How does a small protein grip a surface where charged side chains lie among aromatic and aliphatic ones? Burying a charge costs hydration, and covering a greasy patch takes a matching shape. The surface here belongs to bacterial adenosylmethionine decarboxylase, and the binder is a nanobody. All structures and binding effects are computed, not measured.

Target sequence: MDKEKIKLSGFNNLTKVLSFNLYDFCITLDDEQKGRYVSYIHDKYNASKITEISKEIVKRIDANILSVSAQDYDPVGASAMVLMSDVKGGGNPIPSTQVSMHLDKSHITVHTYPDAADPDGICSFRVDIDISTCGEIIPLDSINYLFEAFECDVVYIDYVVRGYTRLADGRKIYNDHHFNSILDFIKPEIKRNYTFLSDINMPQDNTWQTKMMIKELGPENYLLNPEDISHPDVQNKMKLLREEMKEVYHMIH

Starting nanobody: EVQLVESGGGLVQPGGSLRLSCAASGRTFIVRLMAWFRQAPGQEREFVAGIHLRLRITLYADSVRGRFTNSRDNSKNTLYLQMNSLRAEDTAVYYCAATDEFVLEAAKNPGDLDYWGQGTLVTVSS

Computed backbone of the complex, before any changes:
Amino acid sequence: MDKEKIKLSGFNNLTKVLSFNLYDFCITLDDEQKGRYVSYIHDKYNASKITEISKEIVKRIDANILSVSAQDYDPVGASAMVLMSDVKGGGNPIPSTQVSMHLDKSHITVHTYPDAADPDGICSFRVDIDISTCGEIIPLDSINYLFEAFECDVVYIDYVVRGYTRLADGRKIYNDHHFNSILDFIKPEIKRNYTFLSDINMPQDNTWQTKMMIKELGPENYLLNPEDISHPDVQNKMKLLREEMKEVYHMIH
Amino acid sequence: EVQLVESGGGLVQPGGSLRLSCAASGRTFIVRLMAWFRQAPGQEREFVAGIHLRLRITLYADSVRGRFTNSRDNSKNTLYLQMNSLRAEDTAVYYCAATDEFVLEAAKNPGDLDYWGQGTLVTVSS
Repeated sequence: MDKEKIKLSGFNNLTKVLSFNLYDFCITLDDEQKGRYVSYIHDKYNASKITEISKEIVKRIDANILSVSAQDYDPVGASAMVLMSDVKGGGNPIPSTQVSMHLDKSHITVHTYPDAADPDGICSFRVDIDISTCGEIIPLDSINYLFEAFECDVVYIDYVVRGYTRLADGRKIYNDHHFNSILDFIKPEIKRNYTFLSDINMPQDNTWQTKMMIKELGPENYLLNPEDISHPDVQNKMKLLREEMKEVYHMIH
Repeated sequence: EVQLVESGGGLVQPGGSLRLSCAASGRTFIVRLMAWFRQAPGQEREFVAGIHLRLRITLYADSVRGRFTNSRDNSKNTLYLQMNSLRAEDTAVYYCAATDEFVLEAAKNPGDLDYWGQGTLVTVSS
């Protein structure tokens, strides 16, 4: 059943913010593999690649790109920012240094944080994705793509609606889209892979939050080389990985 | 790189069943999507089924939905295609394919698939 969207007229000043924060883990058996992991993450999620992902998000939420800024960091990590609009043929492109000063435009930011510093070889890749929109755009429409684009082991999703708009008769409304939970936007075939720690739904405050952790997968999903599955350290490393996942999932040491 | 080897093709009567296998080897950790295609004589390759390996989400061509099932044996690094209620029009060479693309719809387009097997022949004949 499609979620009914209230049709709007006049100036629309609703703000809708989606935060999608994920962790992707890998086990490594020695320092050489830690180096290969970092190279793999850079090859897969460098500034150019996360820009491509951000542009696909824009397409999925039916927005238009105004400008793009992205960079790779030394020694690791990347970021991208996309300024966007729901208006076809938008204004002139805004230089990237000026984008952060314009509060009436929509944007996407992506930041990546590869971490191979764990002495036990449990490497992680954290990505913070923020989609801030105005008007009729519904950033929740991008969620299924985010699950496809990243190998999400642990996910935090926050959604907030602020401000109001007016109907044709002048009445204010504080949300143009009615739903029960962020989970309503996630395909059933994706959801079945996850355990949910929390599904907090406060529609009276236009605030929703979901925390998810992937159900246990075999070690072949976390190894750089599938042939390492018989290595004697793998089972202990899988135990350490599961402990690390629980730690970040609960945010408790 | 990634190598794919199909097996399990053969001759079967209409209404029968067959199970195809695709064994993957090499740098398989880069593969996110796998797909089955088929090609009948004189025809272009036709999408049959696709799978997102981590999420285990499957996509089927309308012509095979309900009759064919993708599955994976993680311990054997093998993709299976269970084909039931076979029909004469299912006769084709079946190919396994793979890519590091991450949008499942890309599995429908042969141009988006980087690695291909040699194929296995399925003949459905009375």

Numbering is sequential along each chain, not by an antibody scheme. Every swap is made in the nanobody's current lead, the best design so far.

## Asp100 and Phe102

In CDR3, Asp100 forms a salt bridge with the target's Lys44, and Phe102 rests on its Ile53 and Ala149. What do Asp100Glu and Phe102Tyr do together?

Predicted binding is far weaker, and the mutant finds no reliable placement. The extra methylene or the added hydroxyl may fit poorly.

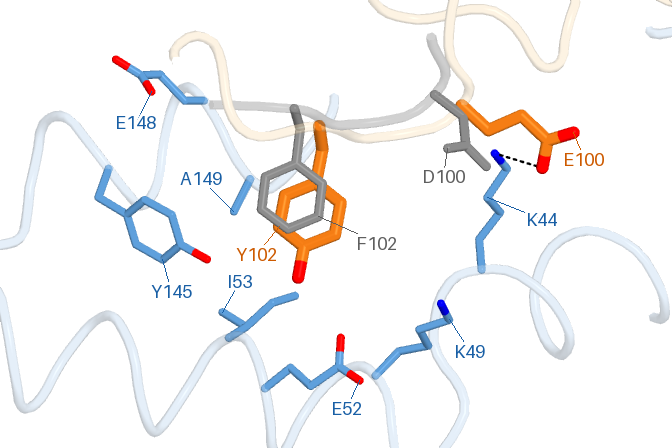
Phe102Tyr and Asp100Glu near target Lys44, Ile53 and Ala149, with old side chains gray, new ones orange and target residues blue. Dashes in these pictures mark polar contacts in a single prediction; a bond that most other predictions lack is treated as absent in the text.

## Gly26, Ile30 and Phe102

In CDR1, Gly26 grazes the target's Pro226 and Ile30 leans on its Tyr40. How do Gly26Tyr and Ile30Val fare alongside Phe102Trp?

Computed binding drops sharply, leaving no trustworthy pose. Either large new ring could crowd the interface.

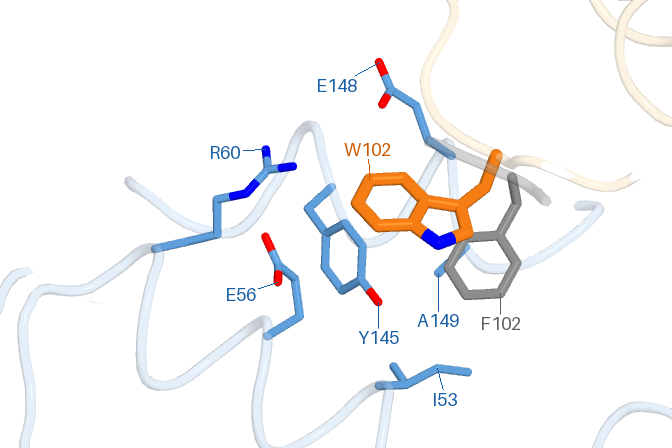
Phe102Trp near target Ile53 and Ala149.

## Arg32

Arg32 in CDR1 pairs with the target's Glu151 and hydrogen-bonds to its Tyr45 and Ala149 backbone, but presses against its positive Lys44. What does Arg32Lys change?

Predicted binding is stronger, and this mutant becomes the current lead. Lys32 keeps the salt bridge, hydrogen-bonds to target Tyr40 and sits clear of Lys44 in this model. A slimmer cation may fit better between the opposing charges.

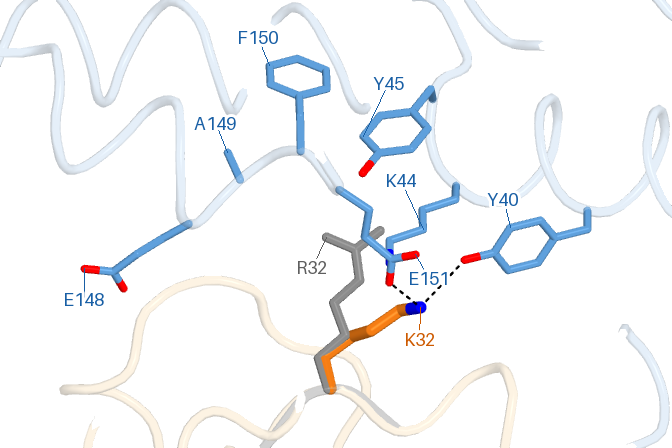
Arg32Lys among target Tyr40, Lys44 and Glu151.

## Leu55, Asp100 and Leu104

Leu55 in CDR2 touches the target's Glu148, and its backbone bonds to target Asn193. Asp100 now only brushes target Lys44, while Leu104's backbone bonds to Glu148. What follows from Leu55Tyr, Asp100Trp and Leu104Gln?

The trio is predicted to destabilize the complex severely, and no dependable pose emerges. Added bulk is a plausible cause.

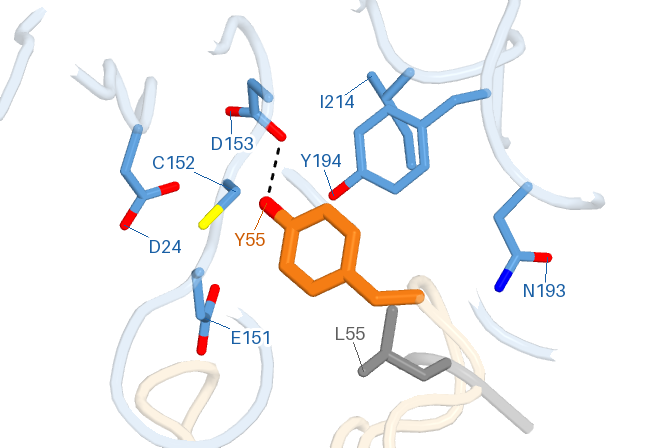
Leu55Tyr near target Asn193 and Tyr194.

## Val103

Val103 in CDR3 lies against the target's Tyr145. How does Val103Ser compare?

Computed binding goes down. Serine still reaches Tyr145, but probably offers the ring too little nonpolar surface.

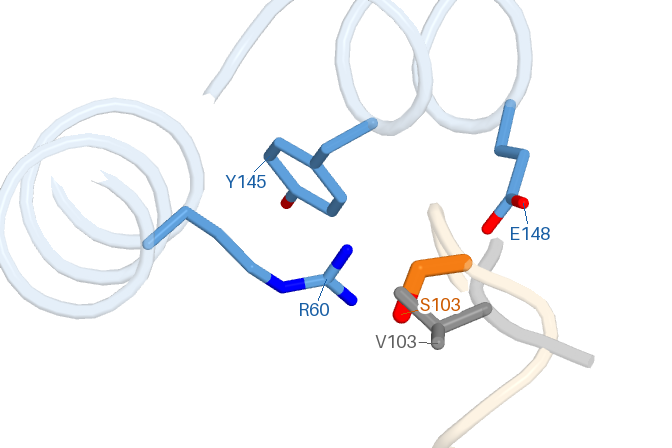
Val103Ser beside target Tyr145.

## Leu55 and Ile57

Near Leu55 and its contact with target Glu148, Ile57 covers the target's Glu189 and Ile190. What about Leu55Val with Ile57Arg?

Predicted binding is much weaker, with no settled pose. Arginine could in principle pair with Glu189, but lost hydrophobic fit at either position may matter more.

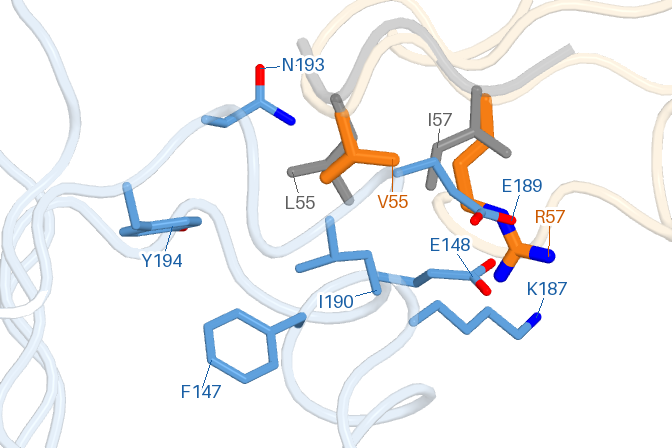
Leu55Val and Ile57Arg, laid onto the lead's pose, near target Glu148, Glu189 and Ile190.

## Leu55

Leu55 still meets the target's Glu148 and Asn193. What does Leu55Phe do alone?

Computed binding falls steeply, and the placement becomes uncertain. Both residues are hydrophobic, so shape is the likely issue: a rigid ring may not fit where leucine does.

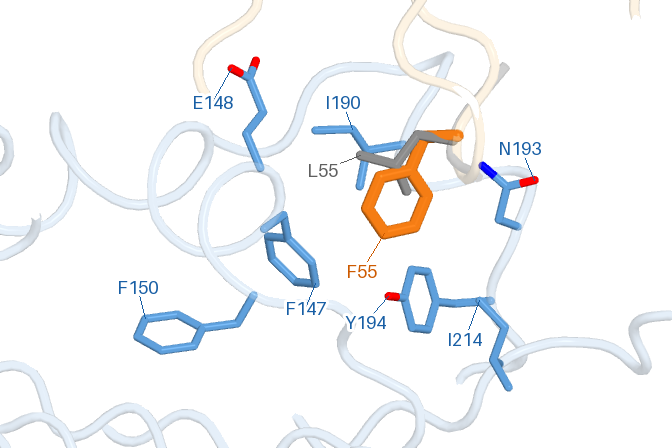
Leu55Phe near target Phe147, Glu148 and Asn193.

## Lys32, Arg54 and Ile57

Lys32 pairs with the target's Glu151, Arg54 in CDR2 with its Glu151 and Asp153, and Ile57 covers its Ile190. How does the complex respond to Lys32Asp, Arg54Tyr and Ile57Asn?

They are predicted to destabilize it greatly, and no credible pose remains. Replacing cations with an acid and a neutral ring probably suits this acidic patch poorly.

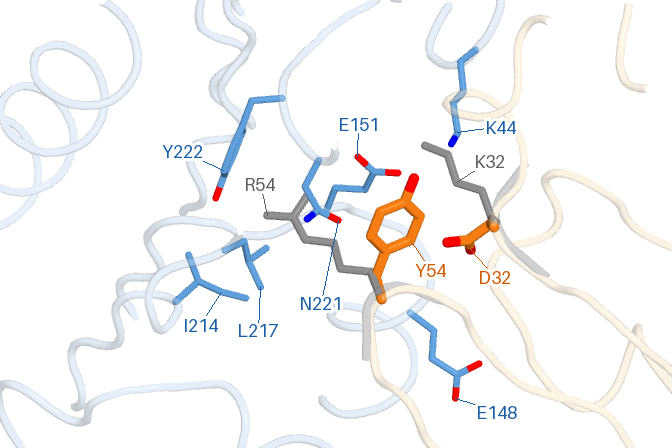
Arg54Tyr and Lys32Asp, laid onto the lead's pose, around target Glu151.

## Arg54 and Leu104

Besides its salt bridges, Arg54 rests on the target's Leu217, while Leu104's backbone bonds to target Glu148. Where do Arg54Ser and Leu104Ser take the design?

Predicted binding is far weaker, without a reliable pose. Serine lacks arginine's charge and reach, a likely cost, though the swap at 104 may contribute.

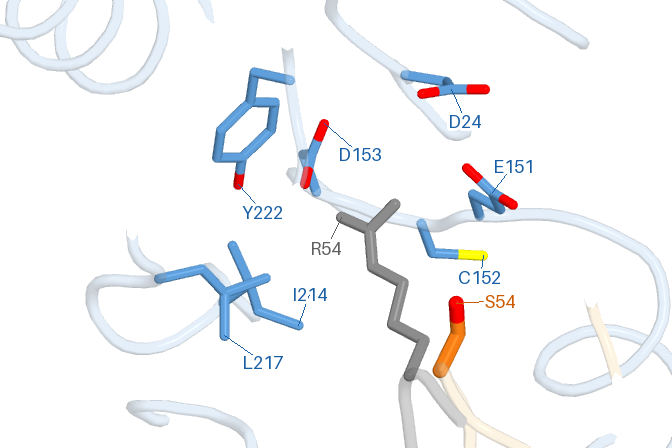
Arg54Ser, laid onto the lead's pose, near target Glu151, Asp153 and Leu217.

## Phe102 and Val103

Phe102 now contacts the target's Lys44, Tyr45, Ile53 and Ala149, and Val103 its Tyr145. What comes of Phe102Gly with Val103Tyr?

Computed binding goes up, making this the current lead. Gly102 hardly meets the target, but Tyr103 spreads over its Glu56, Arg60, Tyr145 and Glu148. The binder's Lys32 and His52 gain hydrogen bonds to the backbone of Glu148, and Lys32 also to that of Ala149. The loops may be settling closer, though neither swap can be credited alone.

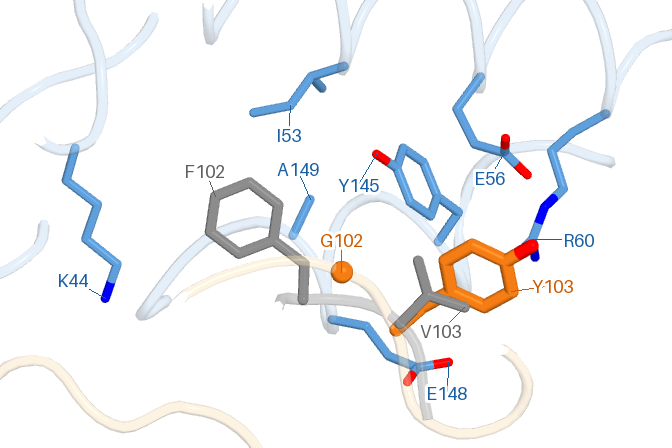
Val103Tyr and Phe102Gly near target Glu56, Arg60, Tyr145 and Glu148.

## Phe29 and Tyr103

Phe29 in CDR1 nestles among the target's Cys26, Tyr40, Tyr222, Leu223 and Leu224, and Tyr103 covers its Tyr145. What is the effect of Phe29Gln and Tyr103His?

Predicted binding is much weaker, with no convincing placement. Both swaps put more polar groups against nonpolar surface, which probably costs packing.

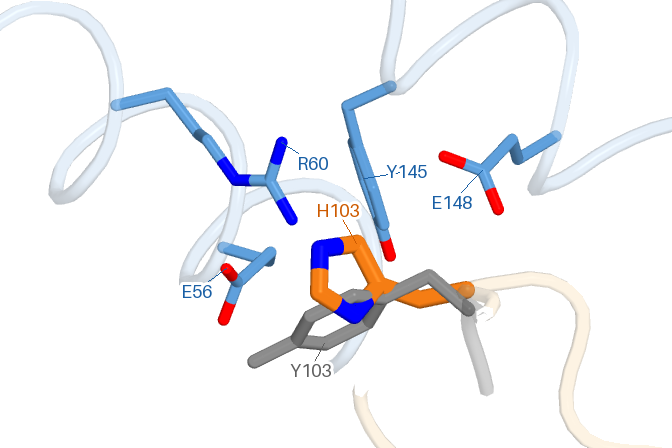
Tyr103His, laid onto the lead's pose, near target Arg60 and Tyr145.

## His52

His52 in CDR2 lies on the target's Glu148 and hydrogen-bonds to its backbone. What does His52Arg bring?

The swap is predicted to destabilize the complex. Arg52 bonds to the backbone of target Glu148 and Phe150 and pairs with Glu151, but Lys32 loses its own Glu151 salt bridge and backbone bonds. In this setting, the exchange of partners apparently does not pay.

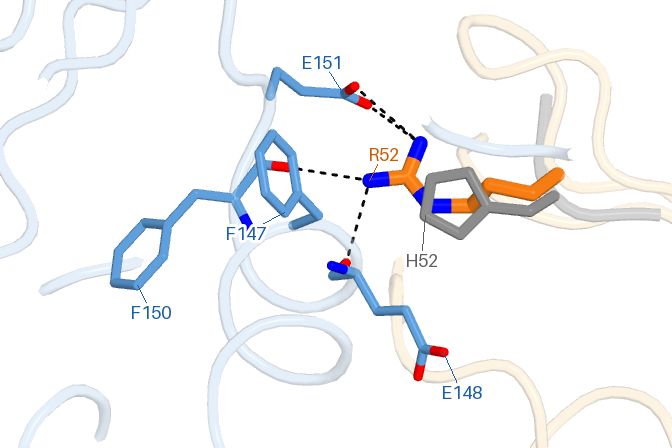
His52Arg near target Glu148, Phe150 and Glu151.

## Lys32, Glu101 and Tyr103

Lys32 pairs with the target's Glu151, Glu101 in CDR3 with its Lys49, and Tyr103 lies over its Tyr145. How do Lys32Asn, Glu101Gln and Tyr103Leu perform?

Computed binding plunges, and the pose is no longer dependable. Neutral amides cannot form salt bridges, which may explain part of the loss.

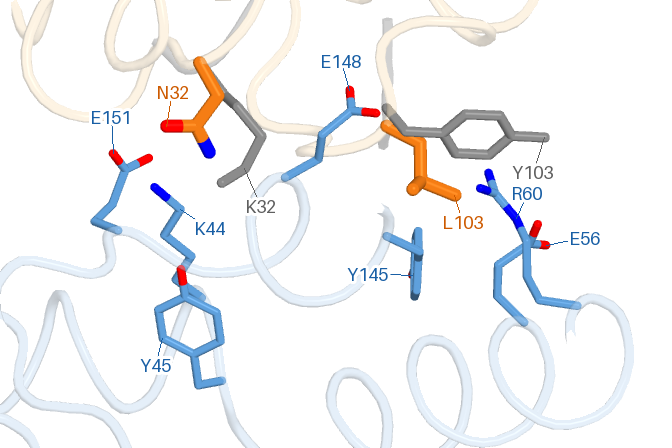
Lys32Asn and Tyr103Leu, laid onto the lead's pose, near target Glu151 and Tyr145.

## Arg56

Arg56 in CDR2 makes a backbone hydrogen bond with the target's Arg192. What happens with Arg56Leu?

Predicted binding is weaker. Leu56 only skims Arg192, and Arg54 loses a bond to the backbone of target Asn221. A small shift of the loop could account for both.

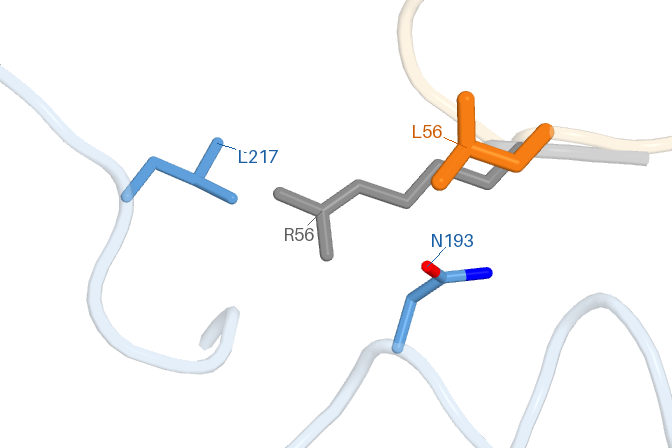
Arg56Leu near target Asn193 and Leu217.

## His52, Tyr103 and Ala106

His52 bonds to the target's Glu148, Tyr103 spans its Glu56, Arg60, Tyr145 and Glu148, and Ala106 in CDR3 has no steady partner. What results from His52Arg, Tyr103Val and Ala106Lys?

Computed binding rises sharply, and this mutant becomes the current lead. Arg52 again takes over the Glu151 salt bridge from Lys32 and bonds to the backbone of target Glu148 and Phe150. Arg54 adds contacts with target Asp24 and Tyr222, Val103 touches just Tyr145, and Lys106 makes no lasting contact.

Since His52Arg alone lowered predicted binding, the gain depends on at least one companion swap. Valine might leave the loops more room, or lysine might complement the acidic surface from a distance, but the contacts do not settle it.

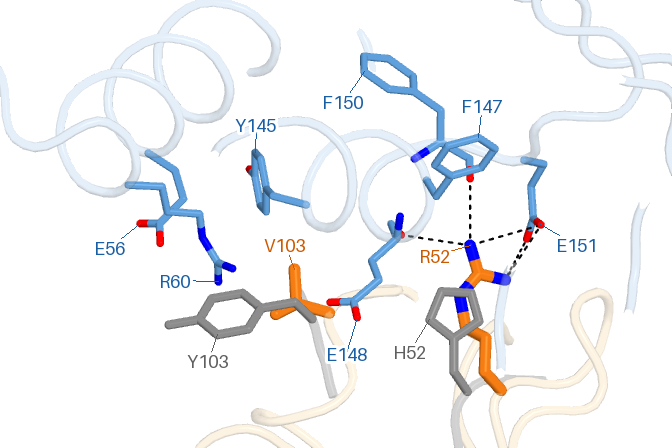
Tyr103Val and His52Arg near target Tyr145, Glu148 and Glu151.

## Ile30, Arg52 and Glu101

Ile30 leans on the target's Tyr40, Arg52 pairs with its Glu151, and Glu101 now pairs with its Lys44. What do Ile30Met, Arg52Tyr and Glu101Asp do?

They are predicted to destabilize the complex greatly. Met30 moves onto Lys44, Tyr52 only grazes the target from Phe147 to Glu151, and the shorter Asp101 has no steady partner. The lost salt bridges are a likely cause.

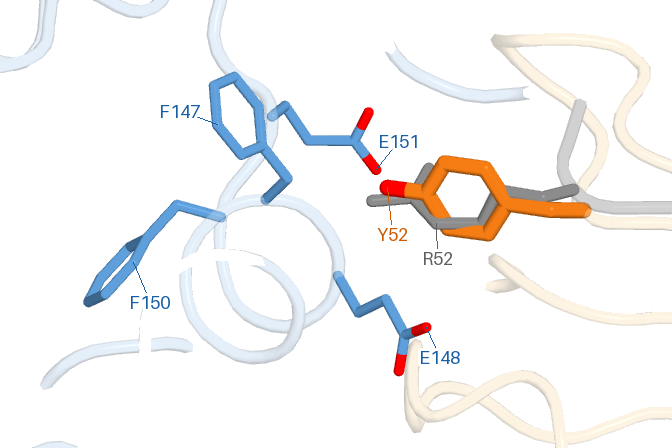
Arg52Tyr near target Glu148, Phe150 and Glu151.

## Ile30

Ile30 still rests on the target's Tyr40. How does Ile30Val fare alone?

Predicted binding is essentially unchanged, so the current lead stays. Valine keeps the Tyr40 contact, suggesting that isoleucine's extra carbon adds little.

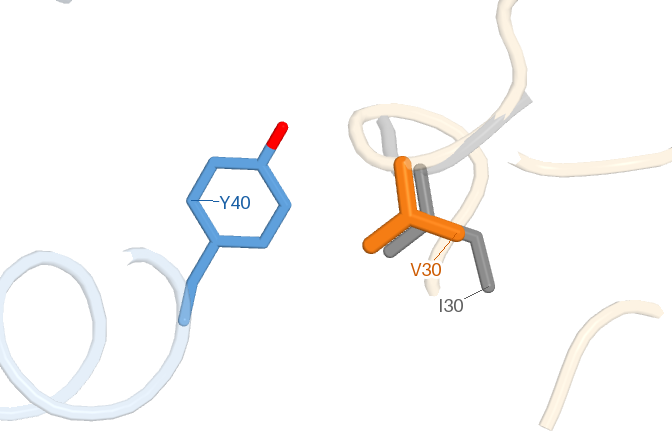
Ile30Val beside target Tyr40.

## What this target wants

The best design carries Arg32Lys, His52Arg, Phe102Gly and Ala106Lys. Its predicted binding is far stronger than the starting nanobody's, with a confidently modelled interface.

Final nanobody: EVQLVESGGGLVQPGGSLRLSCAASGRTFIVKLMAWFRQAPGQEREFVAGIRLRLRITLYADSVRGRFTNSRDNSKNTLYLQMNSLRAEDTAVYYCAATDEGVLEKAKNPGDLDYWGQGTLVTVSS

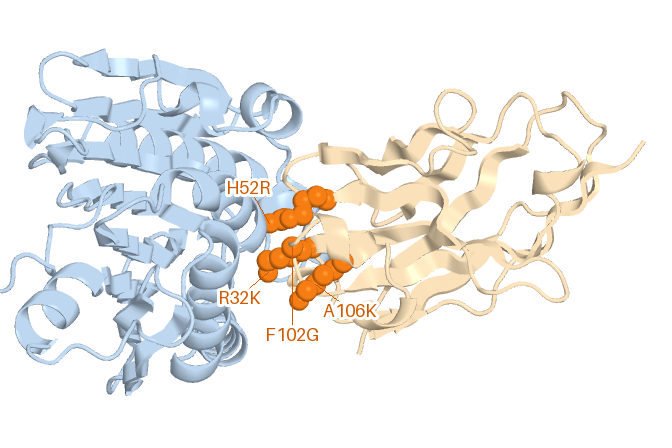
The final complex, with the target pale blue, the binder pale orange and side chains that differ from the start as orange spheres.

The predictions favor cations around the target's Glu151: lysine at binder position 32, arginine at 54, which also reaches target Asp24 and Asp153, and arginine at 52, though only alongside Val103 and Lys106. The binder's Asp100 and Glu101 supply the opposite charge for target Lys44.

Around these charges, the favored design keeps nonpolar contacts: Phe29 in the target's hydrophobic cluster around Tyr40 and Leu224, isoleucine or valine at 30 on Tyr40, Leu55 by Tyr194, Ile57 on Ile190, and Val103 on Tyr145. Position 102 can do without a side chain.

The clearest things to avoid are phenylalanine at 55, serine at 103 and leucine at 56, each of which lowers computed binding alone. Removing interface charges or enlarging the ring at 102 also looks unfavorable, though that evidence comes only from combined swaps.